Interviewer: The target is the anti-anti-sigma regulatory factor from Cyanobium gracile: MIHPSGILDEVSGRALLGEVCQALSAGEERVVIACEGITFMDSNGFSALVRCLKKVREAGHRLSLQSPGPQMKMVLEMTGTDKIFEVV

The starting nanobody, numbered sequentially along its chain, is: EVQLVESGGGTVQPGGSLRLSCEVSGTLSSILAKGWDRQAPGKQRELVATIFIDGLINYADSVKGRFAISRDKDKNTVYLEMNNLKPEDTAVYYCDVRQFFFRTNRKYRSWGQGTQVTVSS

In silico complex, binder last:
Amino acid sequence: MIHPSGILDEVSGRALLGEVCQALSAGEERVVIACEGITFMDSNGFSALVRCLKKVREAGHRLSLQSPGPQMKMVLEMTGTDKIFEVV
Amino acid sequence: EVQLVESGGGTVQPGGSLRLSCEVSGTLSSILAKGWDRQAPGKQRELVATIFIDGLINYADSVKGRFAISRDKDKNTVYLEMNNLKPEDTAVYYCDVRQFFFRTNRKYRSWGQGTQVTVSS
């Protein structure tokens, strides 16, 4: 399970993508991002989440977002990605 | 303000093809997703295809394998290639743009006036 914290932006988003790729290389079939520690997400952070999903799907695996906060939920719902991301 | 101009609609026979275009102009900041909705007479508007800022694409199940969404990387133009059209694809097709302003948590969803696609048997 991956635990990003603070602001999800360009820098932390690249780090998050790196951790996802590492989990996939280690053979994880379900990658879980624990979102409770994310206090704010900008457009680069959202882009990073989408890139994470693309990478996990390309590997034939599943990505789950655990406990997204109110802002993240609003963005997911507005974009329609709440129907694409598995939220737990 | 976002301005959306759809084109490419028309009447075709079943099995035919059409290519829709949408030119997006105006204030284009904070666009997270672009795509196509459709609304048939007496039905609710439904999402058809979406392309996200990082190139992830999602299709409605009813069009998967028949429709292809794409974009011009250098322009704010979105395309929908529709193949093997069926009478149930008859609808007004709307270009759809979704913006989120993260600084203010404001969200906007914009549609054009739509372009008619008619698949007549």
């Amino acid at each position: 399970m991956i635990h990003p914290s603070g602001i999800l932006d360009e820098v932390s988003g690249r780090a998050l993508l790196g951790e996802v790729c590492q989990a996939l290389s280690a053979g994880e079939e379900r990658v879980v991002i624990a979102c409770e520690g994310i206090t704010f997400m900008d457009s680069n952070g959202f882009s990073a989440l989408v890139r994470c999903l693309k990478k996990v799907r390309e590997a034939g695996h599943r990505l789950s977002l655990q406990s997204p906060g109110p802002q993240m939920k609003m963005v997911l719902e507005m974009t329609g990605t709440d129907k694409i991301f598995e939220v737990v | 303000e976002v301005q959306l101009v759809e084109s490419g609609g028309g009447t075709v026979q079943p099995g035919g093809s059409l290519r829709l275009s949408c030119e997006v102009s105006g204030t284009l900041s904070s666009i997270l997703a672009k795509g196509w909705d459709r609304q048939a007479p007496g039905k609710q508007r439904e999402l058809v295809a979406t392309i996200f800022i990082d190139g992830l694409i999602n299709y409605a199940d009813s069009v998967k394998g028949r429709f292809a969404i794409s974009r011009d990387k250098d322009k704010n133009t979105v395309y929908l290639e529709m193949n093997n059209l069926k009478p149930e694809d008859t609808a007004v097709y709307y270009c759809d743009v979704r913006q989120f302003f993260f600084r203010t948590n404001r969200k906007y969803r914009s549609w054009g006036q739509g372009t008619q696609v008619t698949v007549s048997s």

Designer: Every structure and effect here is predicted, and none comes from measurement.

Interviewer: What's the verdict on D54L, in the binder's CDR2?

Designer: The starting design has no reliable pose, so Asp54 has no known partners. The prediction is favourable: binding improves, making this the current lead. Leu54 rests against the target's Val50 and Arg51, and its backbone hydrogen-bonds to Lys54. Leucine probably suits valine and the arginine's carbon stem better than a carboxylate does.

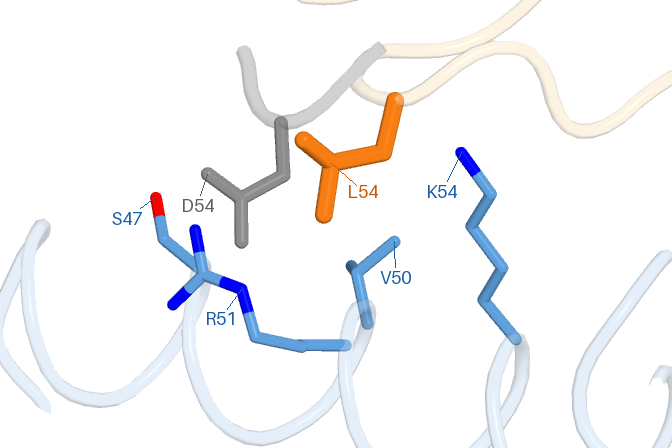
D54L beside target Ser47, Val50, Arg51 and Lys54, with the old side chain gray, the new one orange and target residues blue. These views use one predicted model apiece and draw its polar contacts as dashes; the text counts only contacts that most of the models share.

Interviewer: Asn58, also in CDR2, only grazes the target's Lys83 and Ile84. Is N58W predicted to strengthen or weaken binding?

Designer: Predicted to strengthen it, so the swap stays. Trp58 lies against Lys83, where its broad ring plausibly covers more of the lysine's long chain than asparagine can.

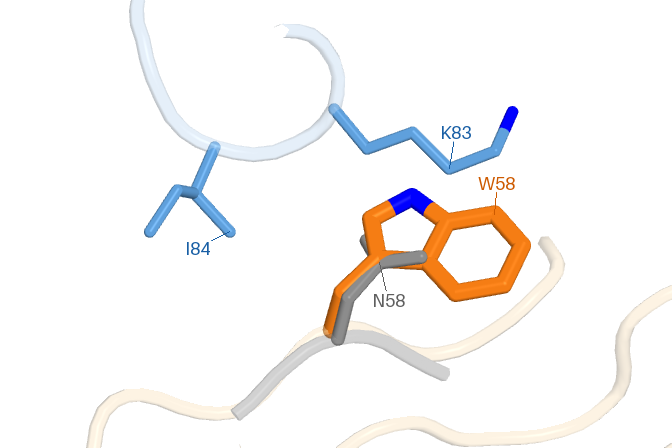
N58W with target Lys83 and Ile84.

Interviewer: Leu32 in CDR1 touches the target's Phe46 and Thr79. Would L32V leave binding unaffected?

Designer: No, predicted binding rises sharply, and this becomes the current lead. Val32 keeps only Thr79, while the binder's Arg98 now reaches that residue too. A shorter side chain may let the binder settle more comfortably.

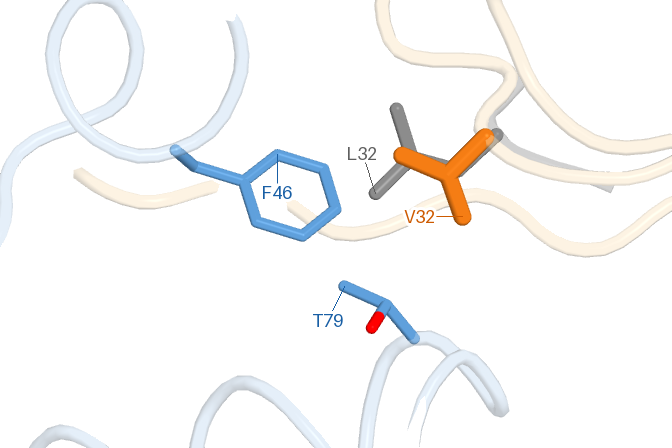
L32V with target Phe46 and Thr79.

Interviewer: Tyr108 in CDR3 has no lasting contact with the target. How does Y108S rank against the current lead?

Designer: They look equivalent in the model, so tyrosine stays. Ser108 makes no steady contact either, which probably explains why the ring isn't missed.

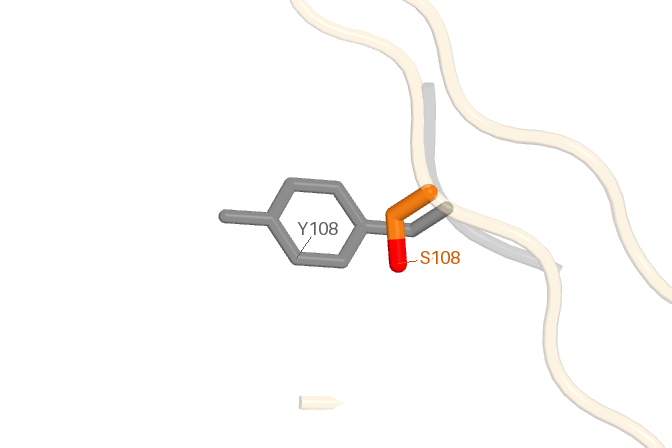
Y108S, with no target residue close enough to draw.

Interviewer: Phe52 in CDR2 sits against the target's Gly80, Thr81 and Ile84. Is F52K a gain or a loss?

Designer: A large predicted loss. The mutant has no dependable pose. Lysine likely puts a charge where a flat, nonpolar face needs to shed water and fit closely.

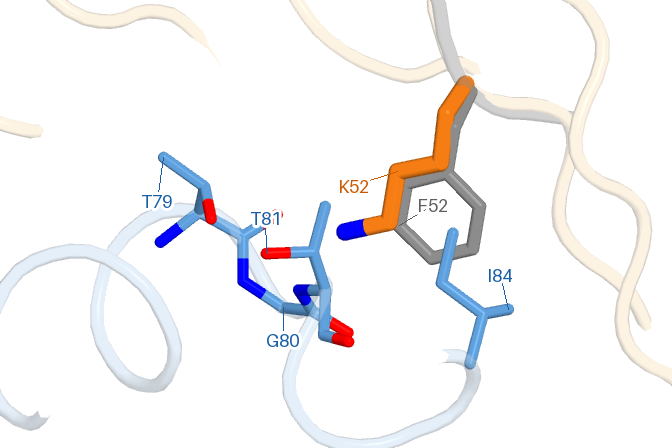
F52K laid onto the earlier design's pose, with target Thr79, Gly80, Thr81 and Ile84.

Interviewer: What's the verdict on F52L, at that same patch?

Designer: Unfavourable, with much weaker predicted binding. Leu52 touches the same residues, but the binder's Ile53 loses target Val50, its Leu56 loses target Leu53, and its Arg98 moves from target Thr79 to Met78. The ring may help position its neighbours.

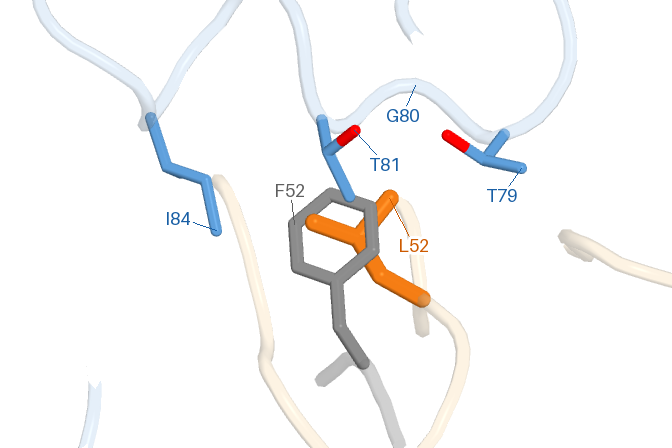
F52L with target Thr79, Gly80, Thr81 and Ile84.

Interviewer: Is F52M, replacing that ring with a flexible chain, predicted to strengthen or weaken binding?

Designer: To weaken it greatly, so Phe52 stays. Met52 keeps the old partners and adds target Thr79. The binder's Arg98 shifts toward target Met78 and hydrogen-bonds to the Glu77 backbone, while its Asn105 bonds to target Gln71. However, binder Leu54 loses target Arg51, and Arg98 and Phe100 lose target Thr79. I infer that this site needs phenylalanine's shape as well as its hydrophobicity.

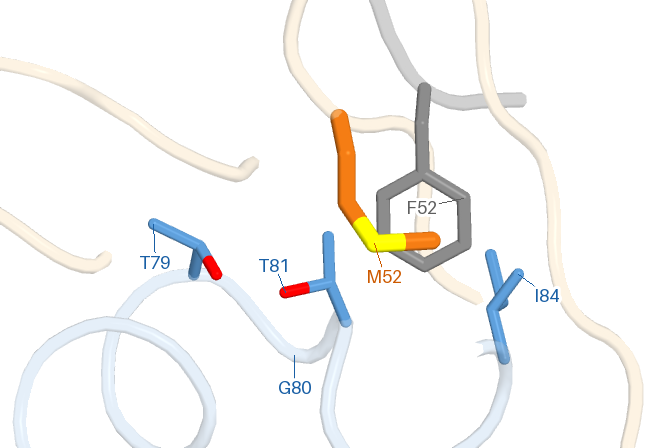
F52M with target Thr79, Gly80, Thr81 and Ile84.

Interviewer: Leu56 in CDR2 nestles among the target's Val50, Leu53, Lys54 and Ile84. Would L56I leave binding unaffected?

Designer: Yes, essentially unaffected in the prediction, and leucine stays. Ile56 meets the same residues, so this largely nonpolar patch seems to accept either branching pattern.

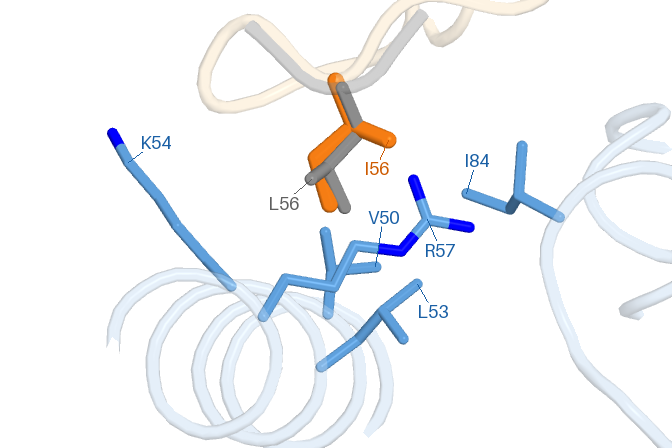
L56I with target Val50, Leu53, Lys54, Arg57 and Ile84.

Interviewer: Next door, the binder's Ile57 just brushes the target's Arg57 and Ile84. Which ranks higher, I57L or the current lead?

Designer: Neither; their modelled binding is about equal, so the swap is dropped. Leucine is just as peripheral, and probably has little to gain or lose there.

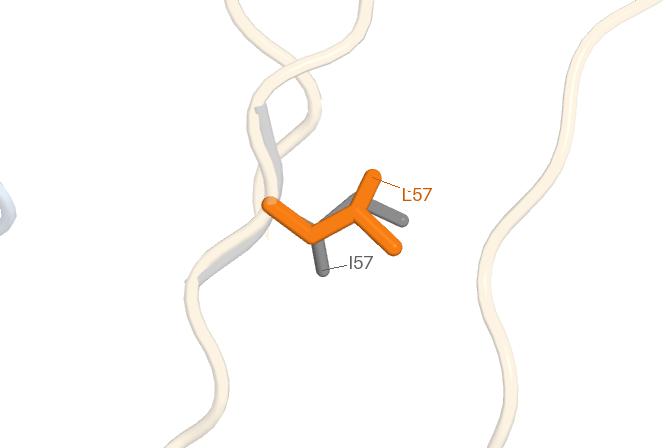
I57L, with no target residue close enough to draw.

Interviewer: Phe102 in CDR3 contacts the target's Asp42, Ser43, Phe46 and Val75. Is F102L a gain or a loss?

Designer: A predicted loss. Leu102 keeps Asp42 and Ser43 but misses the hydrophobic Phe46 and Val75. The binder's Val32 picks up target Phe46, while its Phe100 loses target Met74. Leucine seems too small to fill the ring's place.

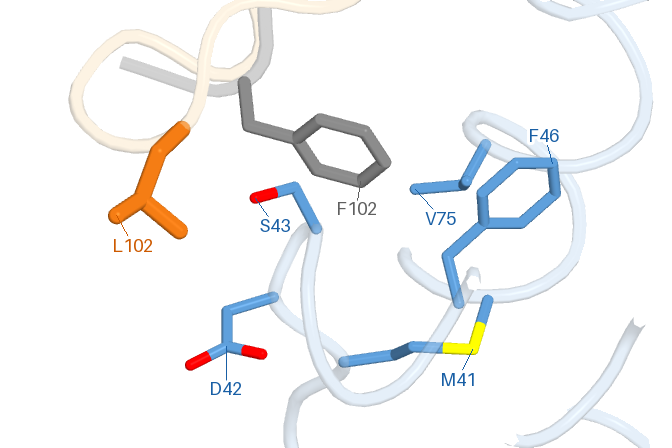
F102L with target Met41, Asp42, Ser43, Phe46 and Val75.

Interviewer: The binder's Leu54 touches target Val50 and Arg51, with a backbone hydrogen bond to Lys54. What's the verdict on L54I?

Designer: Strongly unfavourable for predicted binding. Ile54 keeps all of that and also leans on the target's Lys54, so the contacts don't explain the drop. Branching next to the backbone might strain the loop.

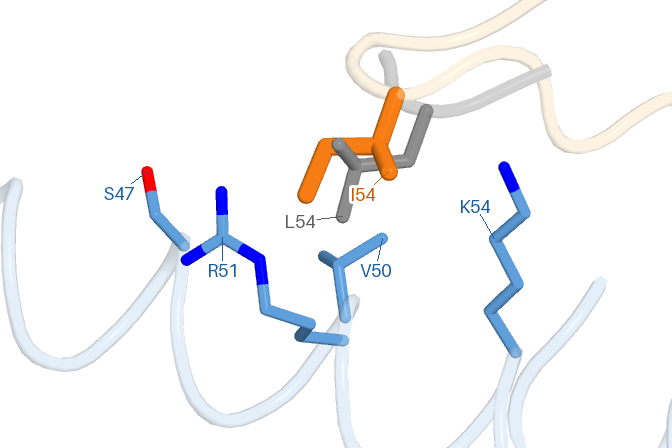
L54I with target Ser47, Val50, Arg51 and Lys54.

Interviewer: Back to the binder's Leu56, among target Val50, Leu53, Lys54 and Ile84. Is L56D predicted to strengthen or weaken binding?

Designer: To weaken it severely. The model no longer places the binder with any certainty. Burying a carboxylate among hydrophobic side chains probably costs more than the nearby lysine can repay.

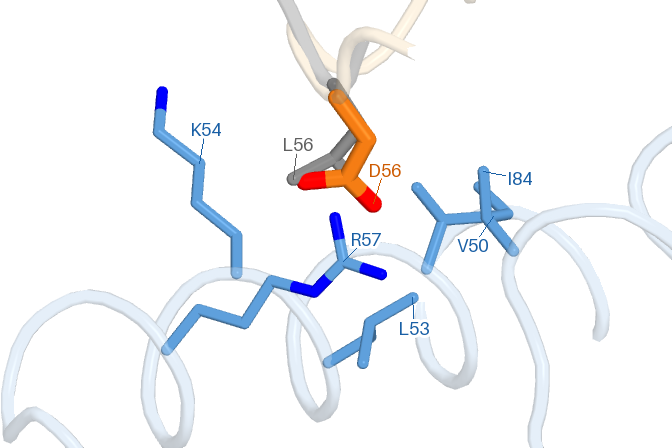
L56D laid onto the earlier design's pose, with target Val50, Leu53, Lys54, Arg57 and Ile84.

Interviewer: Would L56M, in that same patch, leave binding unaffected?

Designer: Yes, predicted binding is about the same, and leucine stays. Met56 gives up the target's Val50 and reaches Arg57, keeping Leu53, Lys54 and Ile84. Comparable nonpolar bulk seems to be enough.

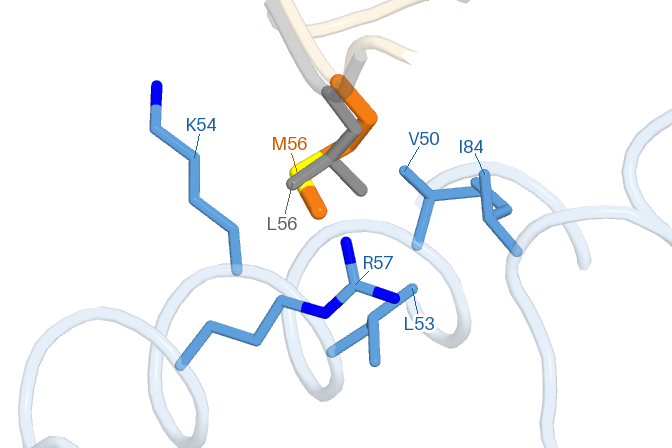
L56M with target Val50, Leu53, Lys54, Arg57 and Ile84.

Interviewer: How does L56S, with serine facing those residues, rank against the current lead?

Designer: The current lead is predicted to bind far more strongly. The pose shifts, and Ser56 hydrogen-bonds to the backbone of target Gly80. Binder Phe52 trades target Thr81 and Ile84 for Thr79, and binder Ile53 loses target Phe46. The binder's Val32 and Leu54 find target Met78 and Thr81, respectively. Serine is probably too small and polar to anchor the loop.

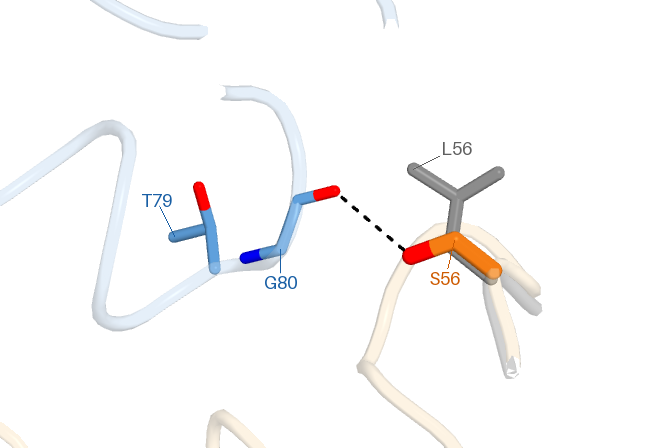
L56S with the old binder laid onto the new pose, showing target Thr79 and Gly80.

Interviewer: Is F102W a gain or a loss, where phenylalanine meets target Asp42, Ser43, Phe46 and Val75?

Designer: A loss, as modelled, so Phe102 stays. Trp102 touches the same residues, which leaves the cause unclear. With leucine also worse, the site may be sized for a single ring.

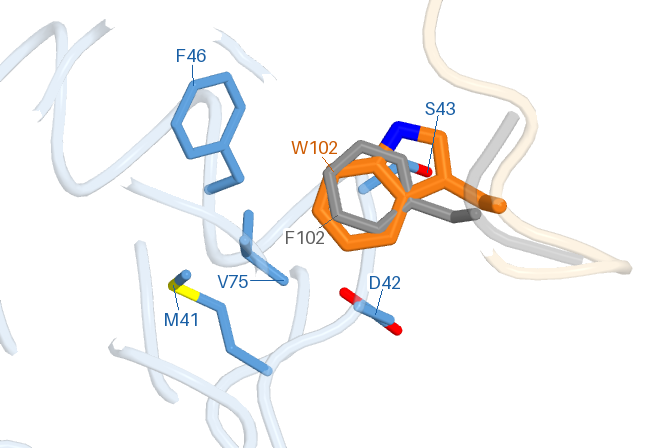
F102W with target Met41, Asp42, Ser43, Phe46 and Val75.

Interviewer: The binder's Val32 rests on target Thr79. What's the verdict on V32T?

Designer: Neutral. Predicted binding hardly changes, so valine stays. Thr32 keeps the contact and adds a hydrogen bond to Thr79's backbone, but binder Arg98 loses target Thr79 and binder Asn105 loses target Met74. These may cancel out; a small, branched shape seems to matter more than polarity.

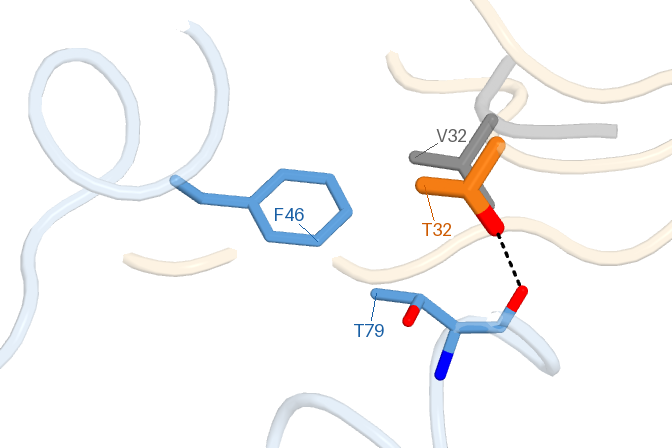
V32T with target Phe46 and Thr79.

Interviewer: Is L56P predicted to strengthen or weaken binding, given leucine's hold on target Val50, Leu53, Lys54 and Ile84?

Designer: To weaken it greatly, with no trustworthy pose emerging. Proline lacks leucine's reach and restricts the backbone, either of which could unseat CDR2.

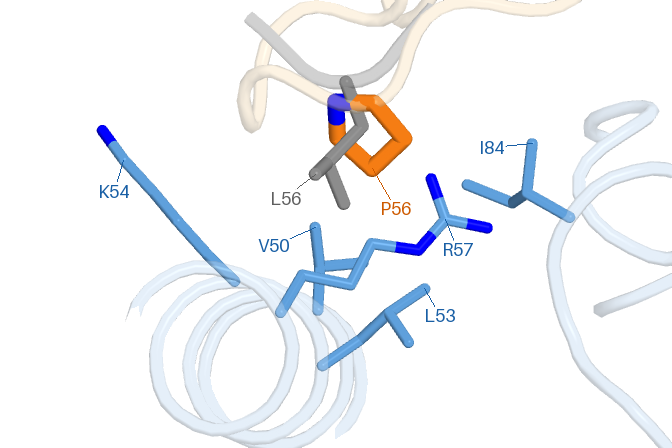
L56P laid onto the earlier design's pose, with target Val50, Leu53, Lys54, Arg57 and Ile84.

Interviewer: Arg98 in CDR3 leans on the target's Thr79. Would R98V leave binding unaffected?

Designer: No, predicted binding rises, and this mutant becomes the current lead. Val98 only skims the target's Met78, so new contacts don't account for the gain. Removing a long, charged side chain near a mostly nonpolar surface may be what helps.

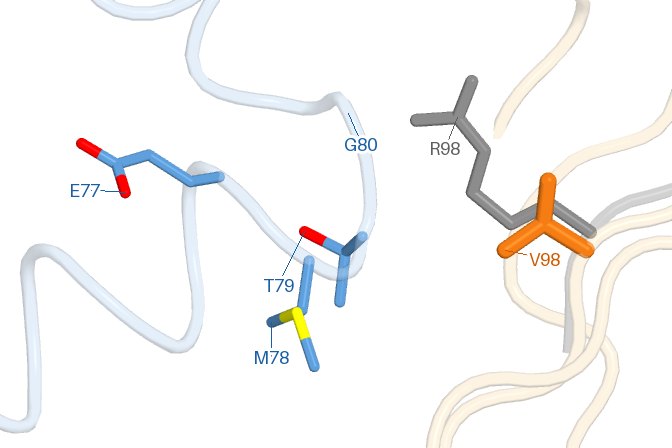
R98V with target Glu77, Met78, Thr79 and Gly80.

Interviewer: Which design is best overall?

Designer: The one carrying L32V/D54L/N58W/R98V. It has a confidently modelled interface and is predicted to bind far better than the starting nanobody. Its sequence is: EVQLVESGGGTVQPGGSLRLSCEVSGTLSSIVAKGWDRQAPGKQRELVATIFILGLIWYADSVKGRFAISRDKDKNTVYLEMNNLKPEDTAVYYCDVVQFFFRTNRKYRSWGQGTQVTVSS

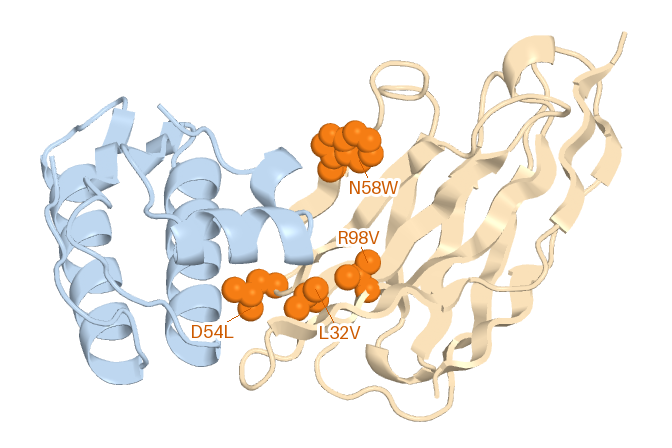
The final complex, with the target pale blue, the binder pale orange and the side chains that differ from the start as orange spheres.

Interviewer: What does this target want from a binder?

Designer: The predictions favour closely fitting nonpolar side chains across a mostly helical surface. In CDR2, they favour phenylalanine at 52 against target Gly80, Thr81 and Ile84, and leucine at 54 against target Val50 and Arg51. Position 56 takes leucine, isoleucine or methionine in the patch around target Leu53 and Ile84. Tryptophan at 58 covers target Lys83.

In CDR3, phenylalanine is preferred at 102, beside target Phe46 and Val75, and valine beats arginine at 98. CDR1 position 32 suits valine or threonine next to target Thr79.

Other binder residues contribute contacts, though no swap tests them. Ile53 meets target Phe46 and Val50, and framework Leu47 meets target Lys83. Phe100 spans target Met74, Val75, Met78 and Thr79, while Asn105 and Lys107 touch target Met74 and Met78, respectively.

The predictions argue against lysine or aliphatic replacements at 52, aspartate or isoleucine at 54, and aspartate, serine or proline at 56. They also disfavour leucine at 32 and shrinking or enlarging Phe102. The swaps at peripheral positions 57 and 108 change little. At the centre, the predictions favour the right shape, since keeping the same contacts or adding a hydrogen bond does not ensure a better design.